# Changing a nanobody against a Bdellovibrionota glutathione peroxidase

The target, glutathione peroxidase: MKYFLTLLLLSFNLHANSFFDGIELKSARGKDLKISKGPVLVVNIATRCGYTPQLDELEKLSQTYAKKGLTVIGIPSNDFGGQTPESDEDVAKFCKLNYGVSFPITKKTIVSGSEKVELYKKLIKSSKETQDIQWNFEKFLISSDGSVVQRFSSTIKPESKEIKAAIDKLLP

The starting nanobody: EVQLQASGGGLVQAGGSLRLSCAASRSISNALFSGWYRQAPGKQRELVASISKDGTTYYPDSVKGRFAISRDNAENTVYLQMNSLKPEDTAVYYCNTLYKTPGQFWGQGTQVTVSS

Backbone model:
């Protein structure tokens, strides 16, 4: 007589921004990333894209708003034309060395299609635009309480009036 | 304002070889990457070879061991040696450079057709 004990595995990935509760985020070196209190800008990034110079603007945006509580997160993906082929650590190194990136860079992640990770399922579902990720450097801005998600296309520059105004509305 | 001129495409039988050339109007020694992409009809453009500023190369598994990227900084030219060509290599091939400033540039395509 054998009993199968079905263990319900509860993922306790707790973050100060509750939007990310239950979402696993790992740095390029595989360490757990904990999202601090405040709004979050999530961007899928690439190393060999025409939009890759936006990393410079993302760093400037991060520096401008960090003390006010904004967290910028770069999420590398190889989904679009193979434009991010390096290892996770080499992606982070590329961003640091060439663009001075100081904000967190995660492990490479699948952001589009049927195998996209839970984070991207939640981002798309929570935004007003439910289409899949279309290209590198799409941006999602998440409010401090996780209740509002705004989506910006690849062509909207990080330091644009649109993105700055959206961030300003989410900060005290 | 970088102009890239790709050449060397053509018709070749399976098992054959081609060498593509990409002449740049600006120094490529400071490019973060130079590379070759291909696009078959109805498919997304995909990377098939890249070379970084320090000379590190990358190839996807589909071409690894068959394709070799190189560059000549004195001639501002990037090359793609394609050996053991297969019909599935049939595509328009585009060269590309990425500079930190002003960014990415594309060459016009060169058609490679591999007959069985």
């Amino acid at each position: 007589m054998k009993y199968f004990l079905t263990l319900l595995l509860l993922s306790f990935n707790l973050h100060a921004n509750s939007f990310f509760d239950g979402i696993e985020l790992k740095s390029a070196r595989g360490k757990d990333l904990k999202i601090s209190k405040g709004p979050v800008l999530v961007v899928n990034i690439a190393t060999r894209c025409g939009y890759t110079p936006q990393l410079d603007e993302l760093e400037k945006l991060s520096q401008t708003y960090a003390k006010k509580g904004l967290t910028v997160i770069g999420i590398p993906s190889n989904d679009f034309g193979g434009q991010t082929p390096e290892s996770d650590e080499d992606v982070a190194k590329f961003c640091k060395l060439n663009y001075g990136v100081s904000f967190p860079i995660t492990k490479k992640t699948i952001v589009s299609g049927s195998e996209k990770v839970e984070l991207y399922k939640k981002l798309i579902k929570s935004s007003k635009e439910t289409q899949d990720i279309q290209w590198n450097f799409e941006k999602f801005l998440i409010s401090s309480d996780g209740s509002v998600v705004q989506r910006f296309s690849s062509t909207i520059k990080p330091e644009s009036k649109e993105i700055k105004a959206a961030i300003d509305k989410l900060l005290p | 304002e970088v102009q890239l001129q790709a050449s060397g495409g053509g018709l070749v039988q399976a098992g054959g070889s081609l060498r593509l050339s990409c002449a740049a109007s600006r120094s490529i020694s400071n490019a973060l990457f130079s590379g070759w992409y291909r696009q078959a009809p109805g498919k997304q453009r995909e990377l098939v070879a890249s070379i970084s500023k320090d000379g590190t190369t990358y190839y996807p598994d589909s071409v690894k061991g068959r394709f070799a990227i190189s560059r000549d900084n004195a001639e501002n030219t990037v090359y793609l040696q394609m050996n053991s060509l297969k019909p599935e290599d049939t595509a328009v091939y585009y060269c590309n450079t990425l500079y930190k400033t002003p960014g990415q540039f594309w060459g016009q395509g060169t058609q490679v057709t591999v007959s069985s």

The site included two target loops, T47 to G50 and G81 to S87, and a helical patch bearing F94, N98 and Y99. All three of the binder's CDRs touched target R48, while framework L47 made a backbone hydrogen bond with target G81. Numbering is sequential along each chain. Every structure and outcome here came from computation, not measurement.

Each design was compared with the parent sequence, meaning the best one so far.

## Design 1: F33Y and Q104M

Binder F33 in CDR1 lay against target T47, R48 and F94, while Q104 in CDR3 hydrogen-bonded to the target backbone at R48 and G50. With both changed, the modelled interface improved, and this became the parent sequence.

In a shifted pose, Y33 hydrogen-bonded to the backbone of target T47, and M104 rested on target C49, G50 and P53. The added hydroxyl, methionine's nonpolar contact or both may have helped.

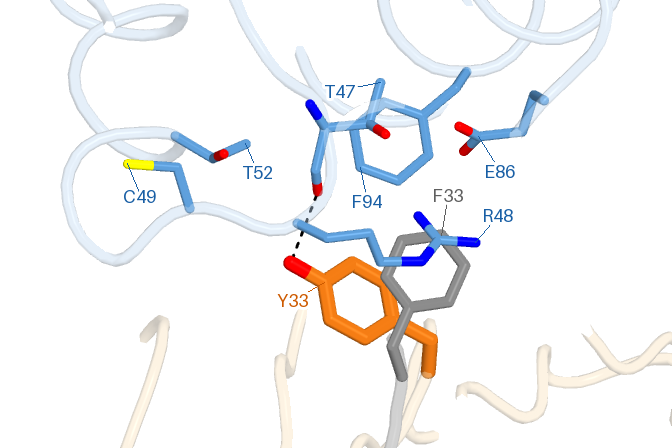
F33Y near target T47, R48 and F94, with the old side chain gray, the new one orange and target residues blue. Each close-up shows one of several predicted models, with close polar atoms joined by dashes; the description keeps to bonds found in a majority of the models.

## Design 2: S50D

Binder S50 in CDR2 hydrogen-bonded to target R48. Predicted binding was weaker with aspartate, and the change was dropped. D50 formed a salt bridge with that arginine, but the pose moved and binder Y33 lost its bond to target T47. The rearrangement may have cost more than the charge pair returned.

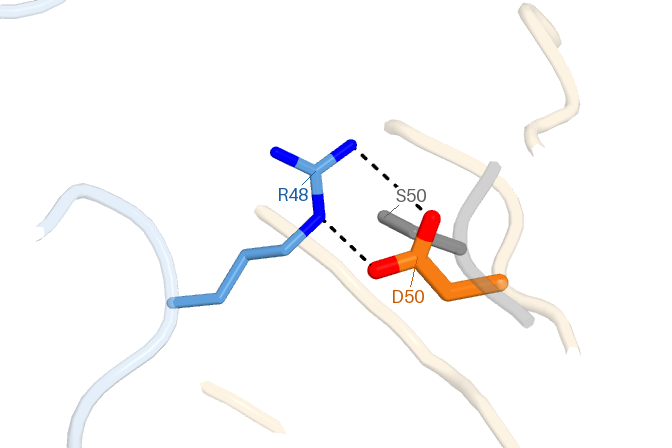
S50D beside target R48.

## Design 3: Y58Q and M104E

Binder Y58 in CDR2 covered target P85 and E86, and M104 covered target C49, G50 and P53. Predicted affinity decreased sharply, and no reliable pose emerged. Losing a ring against proline or putting a charge on a largely nonpolar patch could each have been responsible.

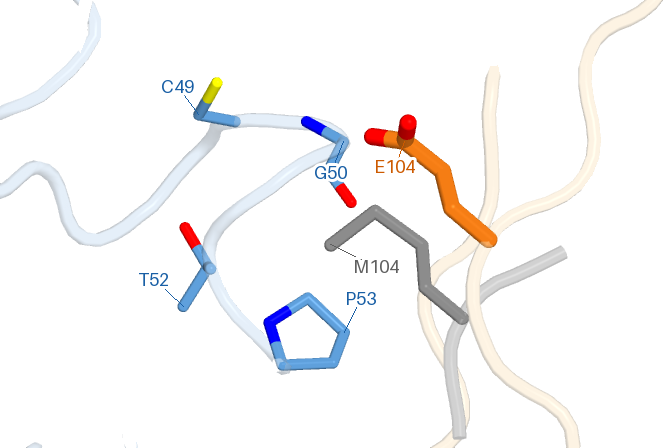
M104E near target C49, G50 and P53.

## Design 4: S50P

Proline replaced the binder serine that bonded to target R48. The modelled interface deteriorated badly, leaving the nanobody's placement uncertain. Proline has neither a hydroxyl nor a backbone NH, so it probably removed that bond and may also have distorted the strand.

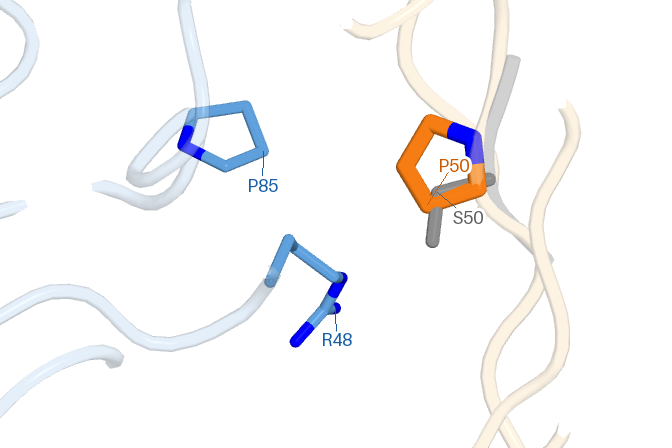
S50P overlaid on the parent's pose, near target R48 and P85.

## Design 5: K100R

Binder K100 in CDR3 only grazed target L97 and N98. Predicted affinity increased with arginine, and the change was carried forward. R100 brushed the same residues just as lightly, so the contacts did not explain the gain.

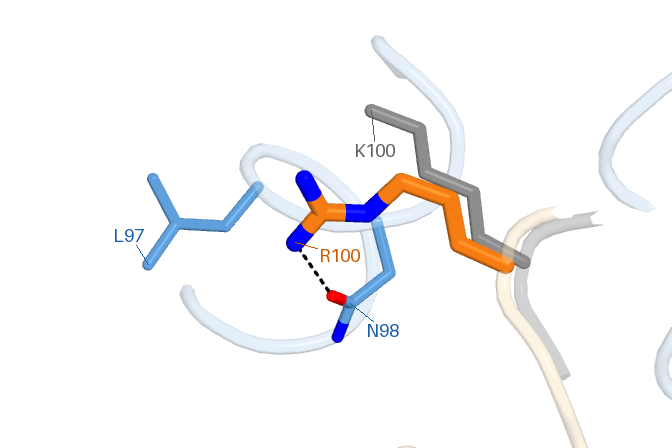
K100R beside target L97 and N98.

## Design 6: S50D, T56S and Y58K

In the binder's CDR2, S50 bonded to target R48, T56 had no consistent partner, and Y58 lay over target P85 and E86. Together the changes made predicted binding much weaker.

D50 paired with target R48, but K58 touched only target E86, and binder Y37 lost its contacts with target R48. Uncovering the proline was a plausible cause, though this design could not separate the changes.

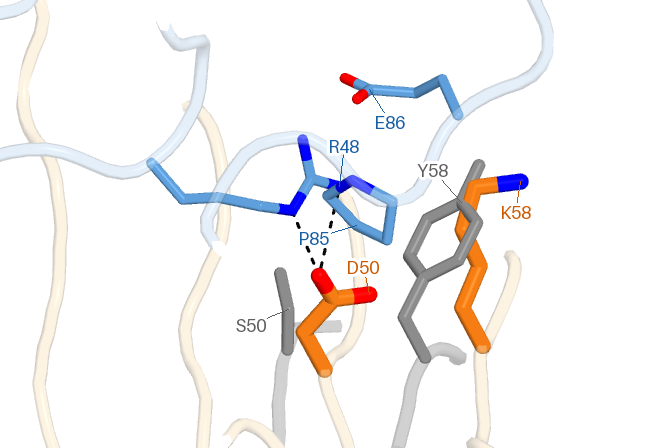
Y58K and S50D with target R48, P85 and E86.

## Design 7: S50D, T56S and T57A

Of these binder residues, only S50 steadily touched the target, at R48. A large decrease in predicted affinity followed. The D50 salt bridge formed, but the pose shifted and binder Y33 lost its bond to target T47. This resembled S50D alone, although the contacts left the greater loss unexplained.

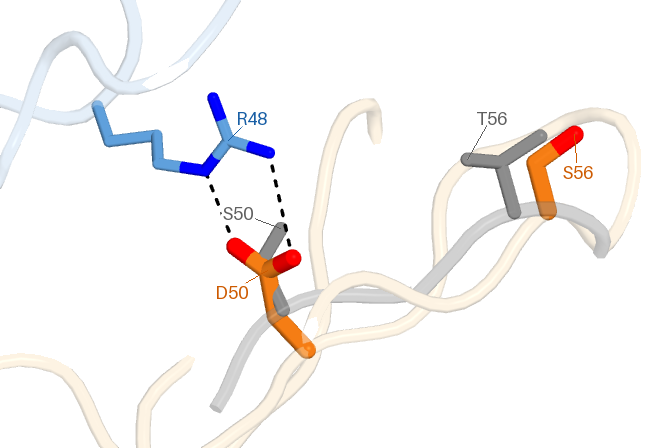
S50D and T56S with target R48.

## Design 8: Y58K

This time the binder tyrosine over target P85 and E86 was changed by itself. Predicted binding was far weaker, with no dependable pose. Lysine alone was therefore enough to do damage, which suggested that a flat ring suited this surface better than a flexible positive side chain, despite the nearby glutamate.

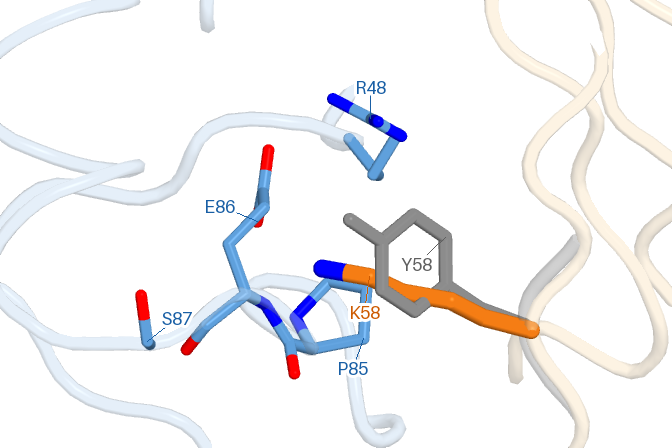
Y58K overlaid on the parent's pose, near target P85 and E86.

## Design 9: S29F, L98F and M104Q

Binder S29 in CDR1 made no lasting contact. In CDR3, L98 skimmed target F94 and Y99, and M104 sat on target C49, G50 and P53. The modelled interface deteriorated greatly.

F29 found no partner, F98 pressed on target R48 and T52, and Q104 kept target C49 and G50 but lost P53. The pose shifted, perhaps because the larger ring at 98 crowded the arginine, but losing methionine could also have mattered.

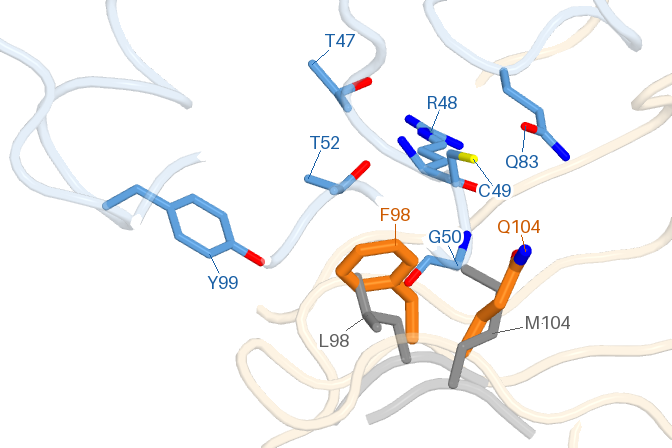
M104Q and L98F near target R48, C49, G50 and T52, with the old binder overlaid on the new pose.

## Design 10: L32Q, Y33Q and S50A

Binder L32 touched target N98, Y33 contacted target T47, R48 and F94, and S50 bonded to target R48. Predicted affinity fell steeply, and the complex could not be modelled with confidence. Taking both a ring and a hydrogen bond away from the arginine was a likely reason, with the part played by L32Q unknown.

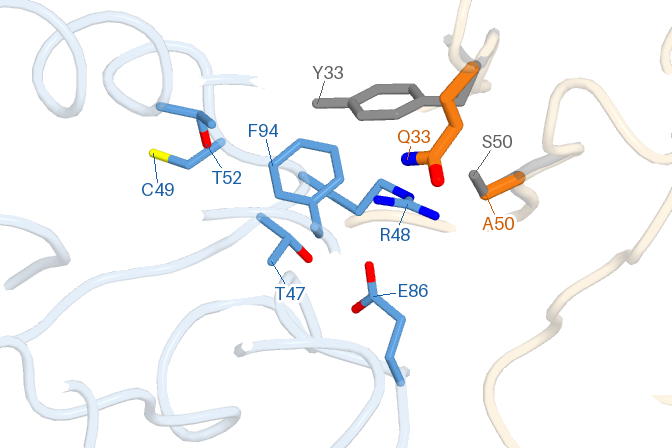
Y33Q and S50A overlaid on the parent's pose, near target T47, R48 and F94.

## Design 11: S50D, T57A and L98G

Binder S50 bonded to target R48, T57 had no regular contact, and L98 only just reached target F94 and Y99. Predicted binding was stronger, and all three changes entered the parent sequence.

D50 formed its salt bridge with target R48 and also touched P85, while A57 and G98 had no steady partners. Binder Y58 gained a hydrogen bond to target D90, and L32 met target F94, though Y33 let go of target T47 and F94.

Design 7 had the same parent and also contained S50D and T57A, so the difference lay in adding L98G, keeping T56, or both. Removing the leucine may have let the binder settle around the salt bridge, but L98G was never tested alone.

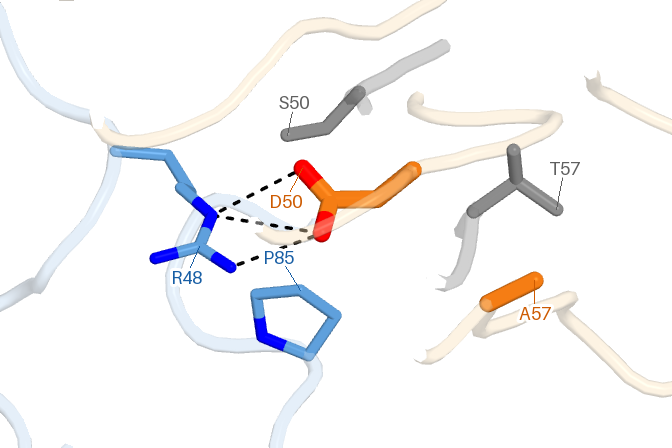
S50D and T57A with target R48 and P85.

## Design 12: D50Y

Binder D50 paired with target R48 and rested against P85. With tyrosine there, the modelled interface deteriorated severely and no trustworthy pose remained. The change removed the negative charge and probably added more bulk than the space allowed.

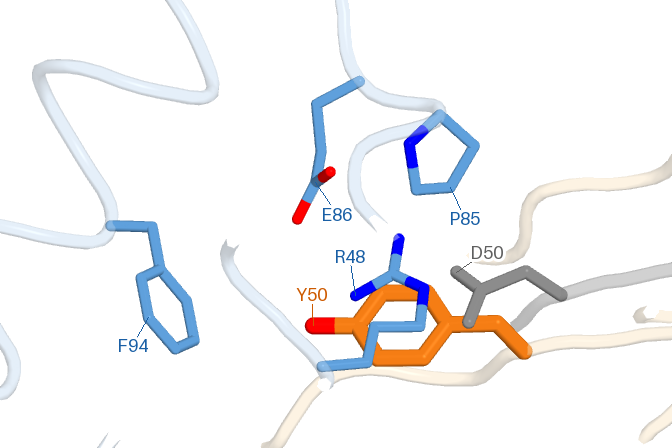
D50Y near target R48, P85 and E86.

## Design 13: L32F, Y33D and R100N

Binder L32 touched target F94 and N98, and Y33 lay on target R48. In this parent, R100 made a salt bridge with target D56, bonded to the N98 backbone and leaned on target Y99. Predicted binding became much weaker.

There was no reliable pose to inspect. Losing the ring at 33 or the charge at 100 could have accounted for the result, as could crowding at 32.

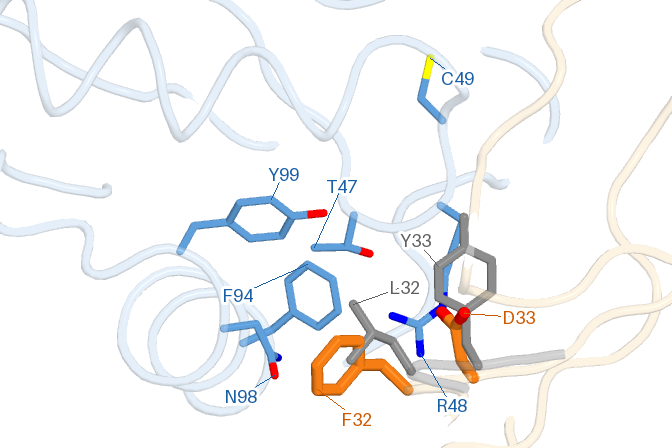
L32F and Y33D overlaid on the parent's pose, near target R48, F94 and N98.

## Design 14: Y33F and Y58F

Each change removed a binder hydroxyl, from Y33 against target R48 and from Y58, which covered target P85 and E86 and bonded to D90. Predicted affinity decreased. Both rings kept their packing, but the bond to target D90 disappeared. That was the simplest explanation, although a contribution from Y33F could not be excluded.

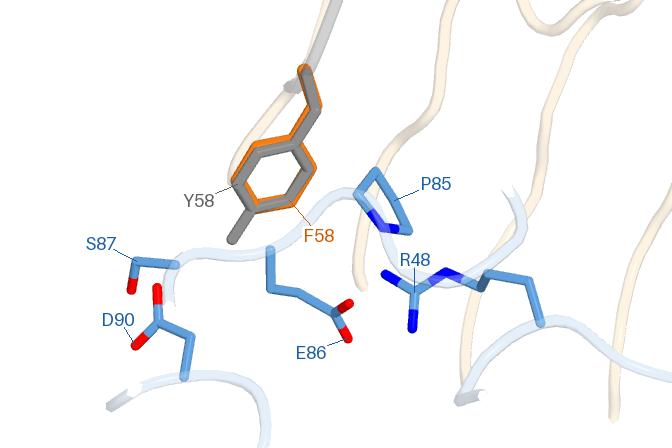
Y58F near target P85, E86 and D90.

## Design 15: Y33Q

Binder Y33 had target R48 as its only steady partner. Glutamine made predicted binding far weaker and left the pose unresolved. This single change suggested that the arginine was better served by a broad aromatic face than by a flexible amide.

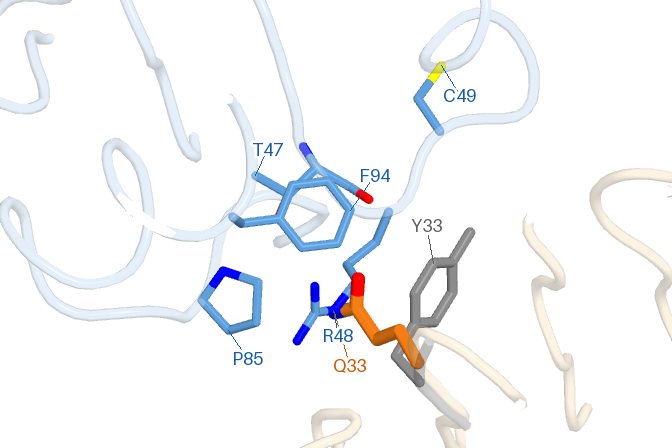
Y33Q overlaid on the parent's pose, near target T47, R48 and F94.

## Design 16: Y58F and R100S

Binder Y58 contacted target P85, E86 and D90, while R100 engaged target D56, N98 and Y99. The modelled interface deteriorated sharply, with no convincing placement. Since Y58F had been part of a milder loss in design 14, suspicion fell on serine, which was too short and lacked the charge to replace the salt bridge.

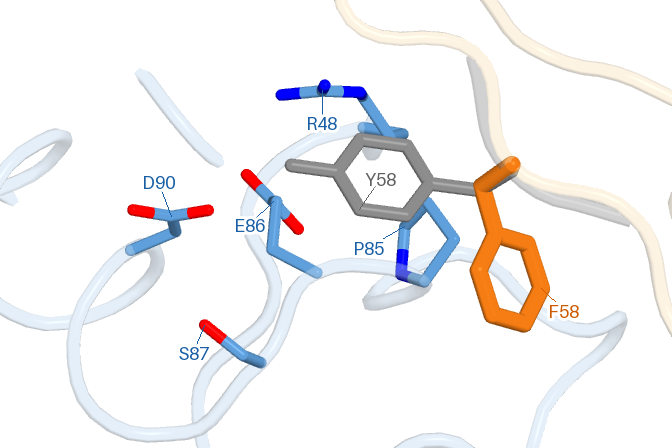
Y58F overlaid on the parent's pose, near target P85, E86 and D90.

## Design 17: S52D and N96D

Binder S52 in CDR2 hydrogen-bonded to target R48, which N96 in CDR3 touched lightly. Predicted affinity decreased greatly, and no pose was dependable. With binder D50 already paired to that arginine, the extra carboxylates may have repelled it or been buried without partners.

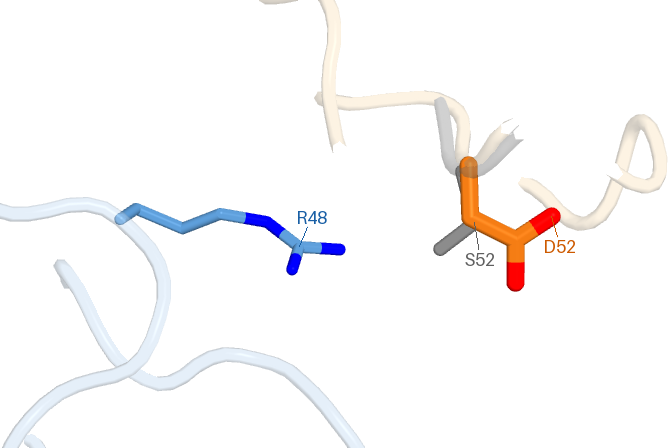
S52D overlaid on the parent's pose, beside target R48.

## The result: F33Y, S50D, T57A, L98G, K100R and Q104M

Design 11 was the best overall, with a confidently modelled interface and much stronger predicted binding than the starting nanobody.

Its sequence: EVQLQASGGGLVQAGGSLRLSCAASRSISNALYSGWYRQAPGKQRELVADISKDGTAYYPDSVKGRFAISRDNAENTVYLQMNSLKPEDTAVYYCNTGYRTPGMFWGQGTQVTVSS

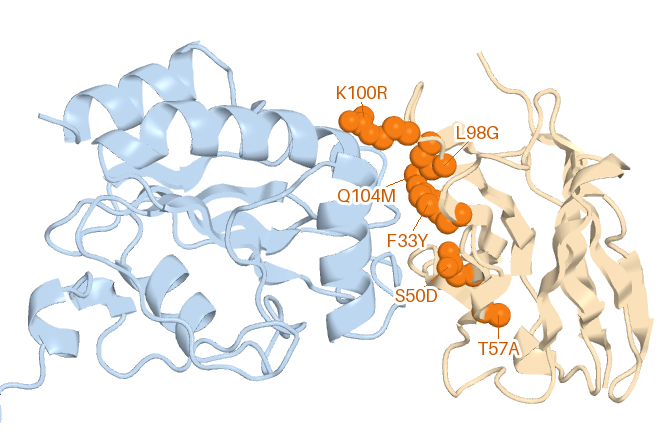
The final complex, with the target pale blue, the binder pale orange and side chains that differ from the start as orange spheres.

## What this target wanted from a binder

The predictions favored surrounding target R48 with an aromatic ring at binder position 33, a hydrogen-bonding serine at 52 and a small polar residue at 50. Aspartate at 50 came out ahead only alongside T57A and L98G, so a salt bridge alone was no guarantee of a gain.

Around that center, they favored binder tyrosine at 58 for target P85, E86 and D90, arginine at 100 for target D56, N98 and Y99, and methionine at 104 for target C49 and G50, though methionine was never tested alone. Binder L32 covered target F94 and N98, while framework Y37 and L47 held the target's G81 to P85 stretch.

The predictions argued against removing the rings at binder positions 33 or 58 and against proline or tyrosine at 50. On the less direct evidence of combined changes, they also disfavored a short neutral residue at 100, more bulk at 98 and additional acids around target R48.